# Reading a minibinder's interface with a DUF3168 protein, swap by swap

Let's begin with an arginine. It sits in a helical stretch of our target, a DUF3168 domain-containing protein, with acidic neighbors close by, at a site otherwise made of strands and loops. Against that site we place a 71-residue minibinder.

Here is the target: MSLDAKKELSAALIKNKELKQLVTGGFHNLVADDVAAFPRVVFSEITNRDQEYRDNHSAASEVRFQLSIFSKADTRKNETEIAKQIDRLMKDLGYGRYDSVDLYETDTKIFHRGMRYVKTFF

And here is the starting binder: MLLPRRTFRLPAPPLRSIREVIAWVRRQFPDVTEVAFLGSALSLQADDRNGRIYFLRLRDGTWIVDEYQRQ

This is the structural model for those sequences.
């Protein structure tokens, strides 16, 4: 189930021409290459303690992903458009966004917009 | 909106898997409900039930932890 959802998301990302042009550092599942350029997007399945309990005791299950846009100051100009295109792509895959946060890594000077998505399966 | 609260460090035990990192994070911050890795086991975002967000980055054997509070 989650393996199929991850493969579906990965395929959708690499096929999206608008995102591919904007995200010059590429799309990464869980692990980004050390030399990946910016902006780059990382996606990973979210581990959720409360959902793990509910999935074991219910017919419905959920898959949750975080998609994180990483930018440096000089590569940040398209961050909002990348976020909009990600939102559209995730909606087309049947996900709803339930969270969005902006973080900044002071040591590396990296801007991070993290967006969280959930889809329910029956 | 996130309000920064503090930045601090935690010693990094030898953790051999993503599962072990998640378990360790949950022991450090017992109210954490969601954990997302941010490109490697070297960085992650952990969210708790009280609106706290922890951004953990592994540097030189030490976890740098940035703590935020949701408004």
């Amino acid at each position: 189930m989650s393996l199929d959802a991850k493969k579906e998301l990965s395929a959708a990302l690499i096929k999206n021409k608008e995102l591919k042009q904007l995200v010059t550092g590429g799309f990464h599942n869980l692990v980004a290459d050390d030399v990946a350029a910016f902006p780059r997007v990382v996606f990973s399945e979210i581990t959720n303690r409360d959902q793990e309990y509910r999935d074991n005791h219910s017919a419905a299950s959920e898959v949750r992903f975080q998609l994180s846009i990483f930018s440096k100051a000089d590569t940040r100009k398209n961050e909002t458009e990348i976020a909009k295109q990600i939102d559209r792509l995730m909606k087309d895959l049947g996900y709803g966004r339930y969270d969005s946060v902006d973080l900044y890594e002071t040591d590396t000077k990296i801007f991070h917009r993290g967006m969280r998505y959930v889809k329910t399966f029956f | 909106m996130l309000l920064p609260r503090r930045t601090f460090r935690l010693p990094a035990p030898p953790l051999r898997s993503i599962r072990e990192v998640i378990a360790w994070v949950r022991r450090q911050f017992p109210d954490v409900t969601e954990v997302a890795f941010l490109g490697s086991a070297l960085s992650l975002q952990a969210d708790d039930r009280n609106g706290r967000i922890y951004f953990l980055r592994l540097r030189d054997g030490t976890w740098i932890v940035d703590e935020y509070q949701r408004q």

Our arginine is target R49, and its neighbors are target D50 and E52. The binder has an R49 too, so I'll always say which I mean. Every structure and binding effect here comes from computation rather than measurement.

A script chooses each swap. Each candidate is compared with the parent sequence, meaning the best design so far, and only an improvement is carried forward.

## I22V

Binder I22, in the first helix, rests against target T47. Valine makes it one carbon smaller. In the prediction, the I22V change seems to do nothing.

V22 only grazes T47, which suggests that close packing here contributes little. We keep isoleucine.

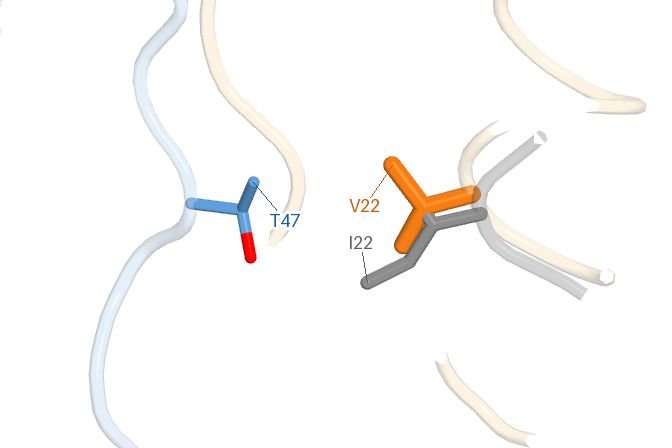
I22V beside target T47, with the old side chain in gray, the new one in orange and the target residue in blue. Each close-up shows one of several predicted models, with close polar atoms joined by dashes; the text follows the consensus of the predictions, so the two can differ.

## I18R

In the same helix, binder I18 leans on target L30, and this candidate makes it long and charged. When I18R is applied, predicted binding should persist essentially unchanged.

The arginine just brushes target N29, while binder F37 and S40 lose their contacts with L30. Apparently the binder can loosen its hold on this target loop at little cost. The parent sequence stays.

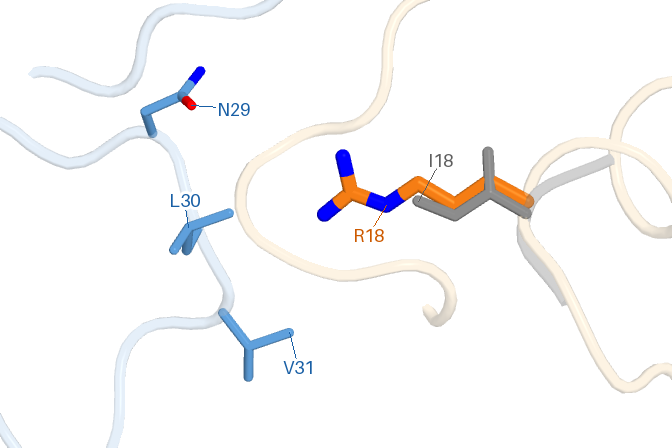
I18R with target N29, L30 and V31.

## S43Y

Now to the binder's third strand, where S43 makes no lasting contact with the target. Consider S43Y and its computed consequence for complex formation: a gain.

Y43 lies against target F70. The likely explanation is reach: an aromatic ring spans a gap that serine cannot, and buries nonpolar surface against another ring. S43Y enters the parent sequence.

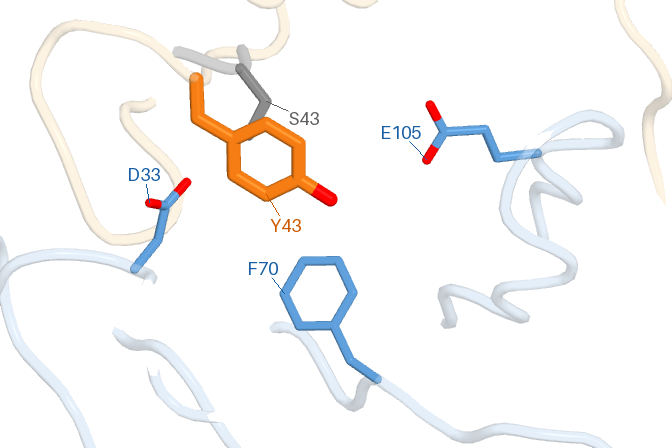
S43Y with target D33, F70 and E105.

## L3G

Binder L3, in the N-terminal loop, sits against target Y104. Glycine removes its side chain altogether. The predicted affinity for L3G shows a decline from the parent sequence.

G3 hardly reaches Y104. Lost packing may contribute, but glycine also makes a backbone more flexible, which could make this loop costlier to hold in place. Leucine stays.

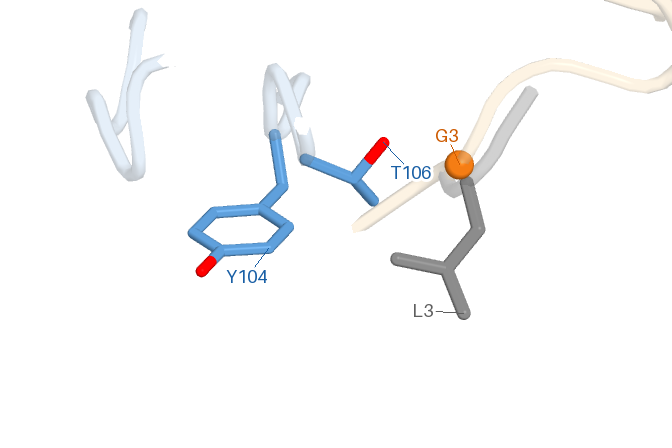
L3G with target Y104 and T106.

## L3F

Take that same leucine, still against target Y104, and make it aromatic. When L3F is modeled, the stability of the complex is about the same.

F3 finds no settled contact, and binder F37 comes away from target L30. So packing against Y104 from this position looks dispensable, and flexibility becomes the better guess for glycine's penalty. We leave this swap behind.

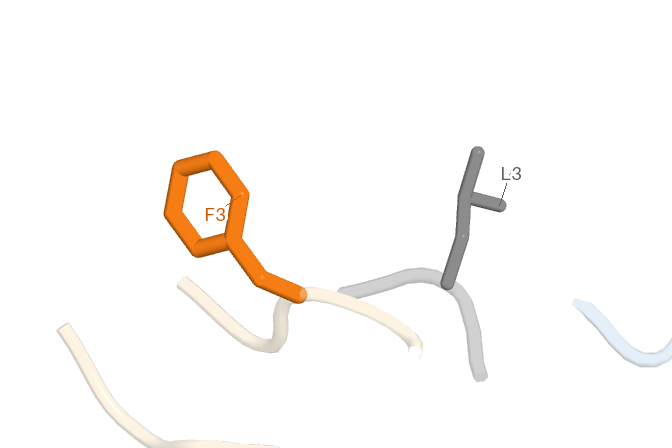
L3F, with the old binder overlaid on the new pose and no target residue near enough to draw.

## A36R

Binder A36, in the second strand, tucks its methyl group against target Q66. Should the binder carry A36R, its affinity for the target is predicted to fall sharply.

This candidate yields no reliable bound arrangement, so I have no new contacts to describe. My inference is that arginine is too large for a spot where the strand runs close to the target. We keep alanine.

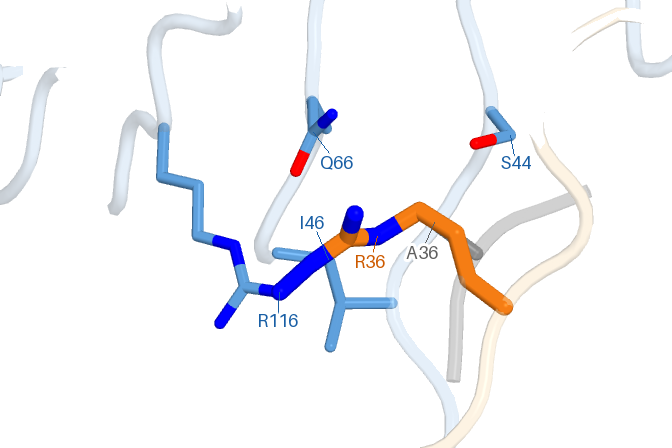
A36R with target S44, I46, Q66 and R116.

## M1L

At the tip of the binder's N-terminal loop, M1 touches target D102, Y104 and F111. Leucine is similarly nonpolar, but branched. The M1L change seems to leave predicted binding where it is.

L1 has no stable partner on the target. Since those contacts vanish without an evident penalty, the first residue probably bears little load. The parent sequence keeps methionine.

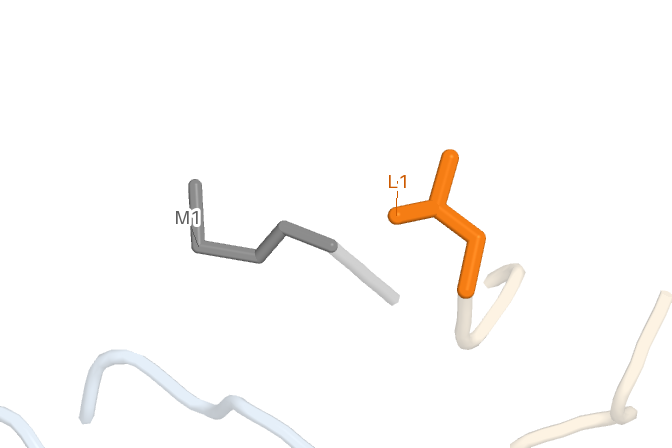
M1L, with the old binder superimposed on the new pose and no target residue within drawing range.

## T33S

Binder T33, in the second strand, hydrogen-bonds to target R49, backbone to backbone. Serine keeps its hydroxyl and drops its methyl group. With T33S applied, the modeled association should be about as strong as before.

S33 makes the same backbone bond. That may explain the tolerance, since the bond does not directly involve the side chain. The swap is not retained.

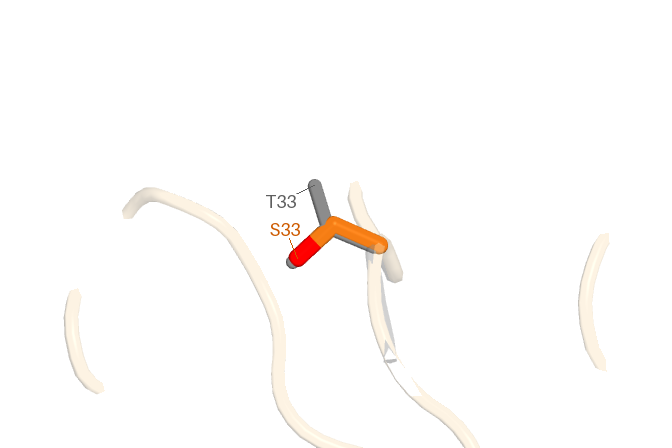
T33S, with no target residue close enough to be drawn.

## R26E

Back in the first helix, binder R26 lies against target R49, positive beside positive, while forming a salt bridge with target E52. Now we reverse its charge. The computed effect of R26E on complex formation: no real difference.

E26 still lies against target R49 and now forms a salt bridge with it, but the bridge to E52 is gone. It looks like an even trade of partners. Arginine stays.

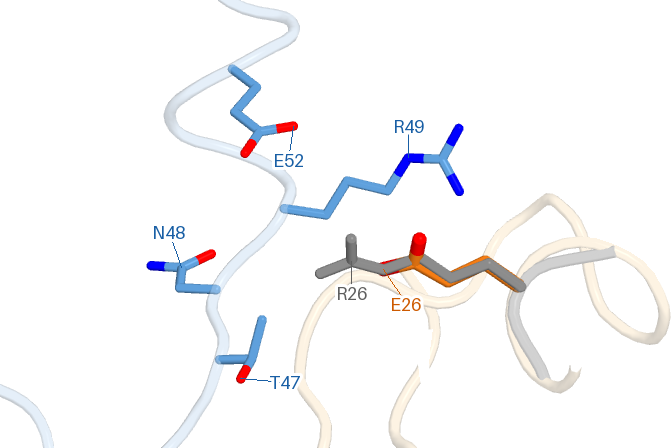
R26E with target T47, N48, R49 and E52.

## T33V

We return to binder T33 and its backbone bond to target R49. Valine keeps the branched shape but puts a methyl group in place of the hydroxyl. For T33V, the expected affinity is an improvement over the parent sequence.

The backbone bond persists. Elsewhere, the binder's own R49 leaves its unfavorable position near target R49 and forms a salt bridge with target D50. Given that serine changes little, a nonpolar, strand-favoring residue may settle this region in a way neither hydroxyl-bearing residue does, though V33's own contacts don't explain the gain. The parent sequence now carries S43Y/T33V.

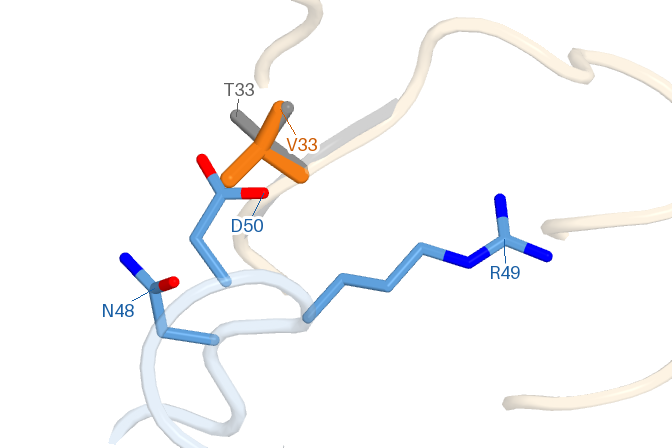
T33V with target N48, R49 and D50.

## D66N

Binder D66, in the fifth strand, has no regular contact with the target. Asparagine removes its charge at nearly the same size. When D66N is modeled, the complex is neither stabilized nor destabilized appreciably.

N66 also stays clear of the target, which probably accounts for the result. Binder L2's neighbor M1 loses its contacts, and binder F55 picks up target L103, with no net effect. We keep aspartate.

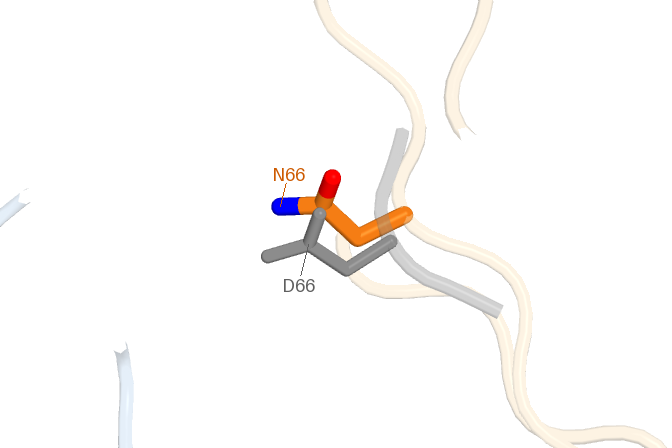
D66N, with no target residue near enough to show.

## L2N

Binder L2, in the N-terminal loop, nestles against target V101 and L103, while its backbone hydrogen-bonds to the backbones of target D102 and Y104. Should the binder carry L2N, its affinity is expected to fall.

N2 preserves those bonds and adds another to the backbone of D102, but the nonpolar packing disappears, as does binder M1's contact with D102. A polar amide is probably poor compensation for leaving those greasy target side chains less covered. Leucine stays.

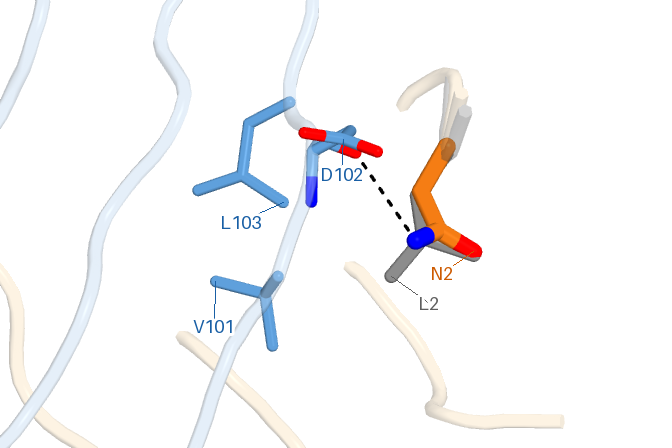
L2N with target V101, D102 and L103.

## I53Y

From the fourth strand, binder I53 meets the same target pair, V101 and L103. This candidate puts a tyrosine there. The I53Y change seems to hurt predicted binding.

Y53 keeps that packing and hydrogen-bonds to the backbone of target D102. But binder L2 loses its own backbone bond to D102 and its contact with V101. The larger ring likely competes with the N-terminal loop for the same patch. We keep isoleucine.

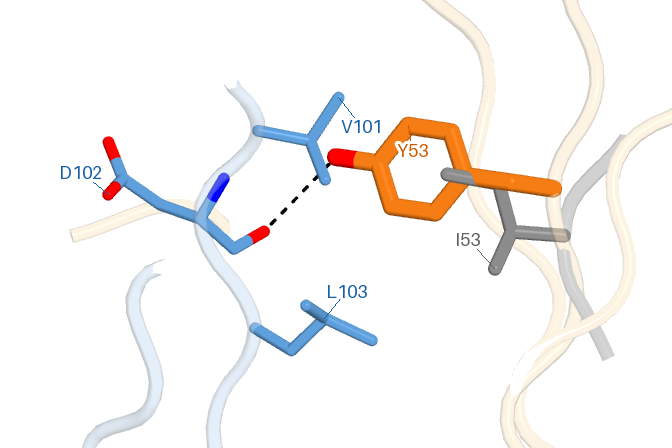
I53Y with target V101, D102 and L103.

## E34S

Binder E34, in the second strand, fits against target I46, N48 and Y98. It hydrogen-bonds to N48 and Y98 and forms salt bridges with target R64 and R116. When E34S is applied, modeled binding should weaken greatly.

Serine manages only a hydrogen bond to R116. Contacts shift elsewhere too, but the simplest reading is local: this polar, positively charged pocket suits glutamate's length and negative charge, and serine has neither. Glutamate stays.

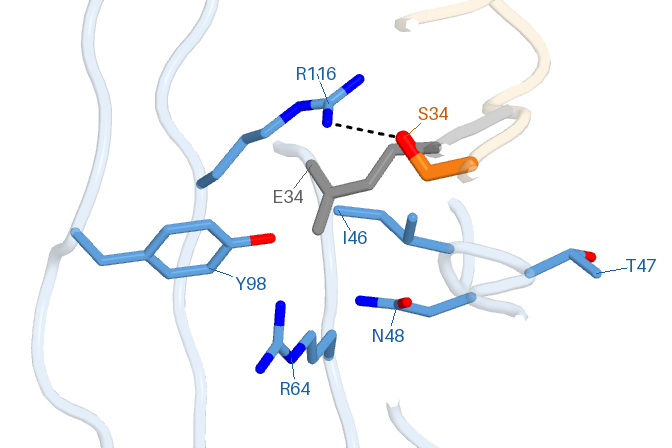
E34S with target I46, T47, N48, R64, Y98 and R116.

## F55L

Binder F55, in the fourth strand, rests on target E105. Leucine is smaller and still nonpolar. Here is F55L's predicted consequence for complex formation: a gain.

L55 keeps the contact, and binder Y43 now settles against E105 as well, although binder G39 loses a backbone bond to target V31. Perhaps trimming the ring gives the tyrosine on the neighboring strand room to fit. F55L joins S43Y/T33V in the parent sequence.

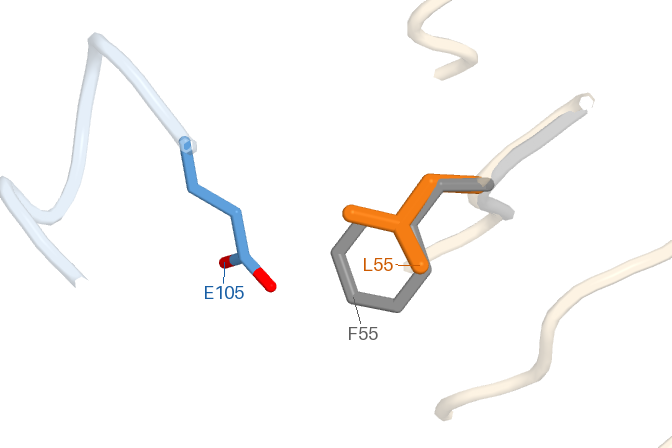
F55L with target E105.

## R26V

Here again is binder R26, alongside target R49 and salt-bridged to target E52. This time it becomes short and uncharged. The computed affinity for R26V shows a steep decline from the parent sequence.

V26 still touches target R49 but has no salt bridge. Some new packing appears elsewhere, yet binder E34 loses hold of target N48, and binder L38 leaves target F70. Remember that glutamate is tolerated here in an earlier parent sequence. The position may need a long, helix-friendly side chain that can find a charged partner, and valine offers none of that. We keep arginine.

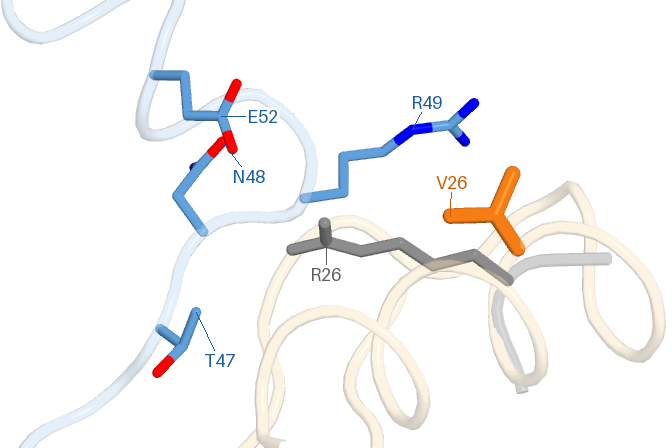
R26V with target T47, N48, R49 and E52.

## I18P

Binder I18, against target L30, now becomes proline, whose ring constrains the backbone. When I18P is modeled, the stability of the complex is essentially unaffected.

P18 makes no sustained contact with the target. As with arginine here, losing L30 appears to cost little. Proline often disrupts helices, and the contacts don't tell us why this one accepts it. Isoleucine stays.

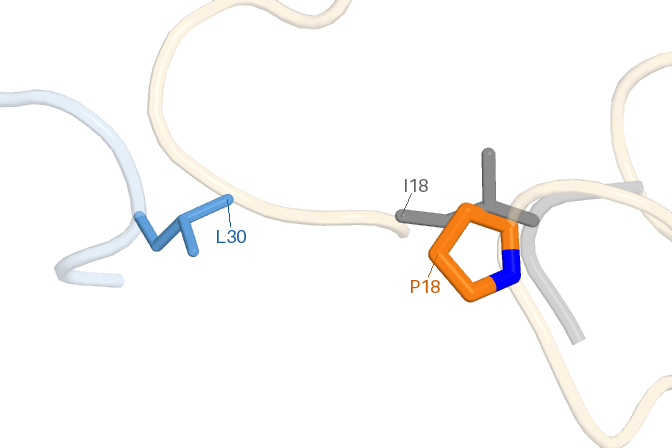
I18P with target L30.

## T33V/S43Y/F55L

The best design overall carries T33V/S43Y/F55L. It is predicted to bind far better than the starting binder, and its interface is modeled with confidence.

Here is its sequence: MLLPRRTFRLPAPPLRSIREVIAWVRRQFPDVVEVAFLGSALYLQADDRNGRIYLLRLRDGTWIVDEYQRQ

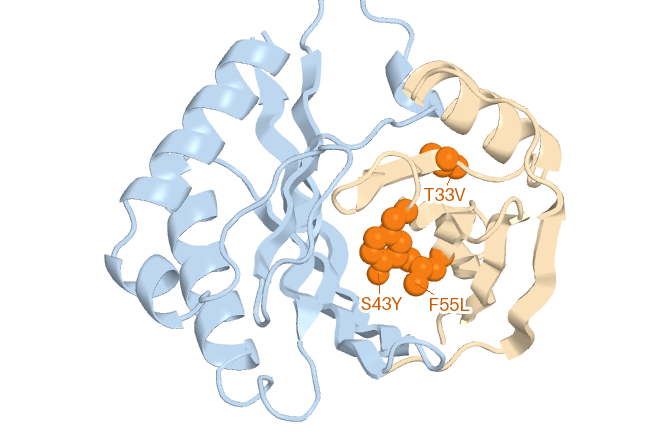
The whole final complex, with the target in pale blue, the binder in pale orange and the side chains of T33V/S43Y/F55L as orange spheres.

So what does this target want? The predictions favor a binder strand that pairs with the backbone of target T47 and R49. On that strand, they favor valine at position 33, a glutamate at 34 reaching target R64 and R116, and a small residue at 36 against target Q66.

They also favor aliphatic side chains at binder positions 2 and 53, covering target V101 and L103. Tyrosine at binder position 43 reaches target F70, with a modest leucine nearby at 55 against target E105. Facing the arginine we began with, binder position 26 does best with a long, charged side chain, and either sign will serve. Binder positions 1, 18, 22 and 66 tolerate the swaps tried.

As for what to avoid in the binder, the predictions argue against shortening and neutralizing E34, crowding position 36 with arginine, and putting valine at 26 or glycine at 3. They also disfavor asparagine at 2 and tyrosine at 53, where a new hydrogen bond comes at the expense of nonpolar packing already in place.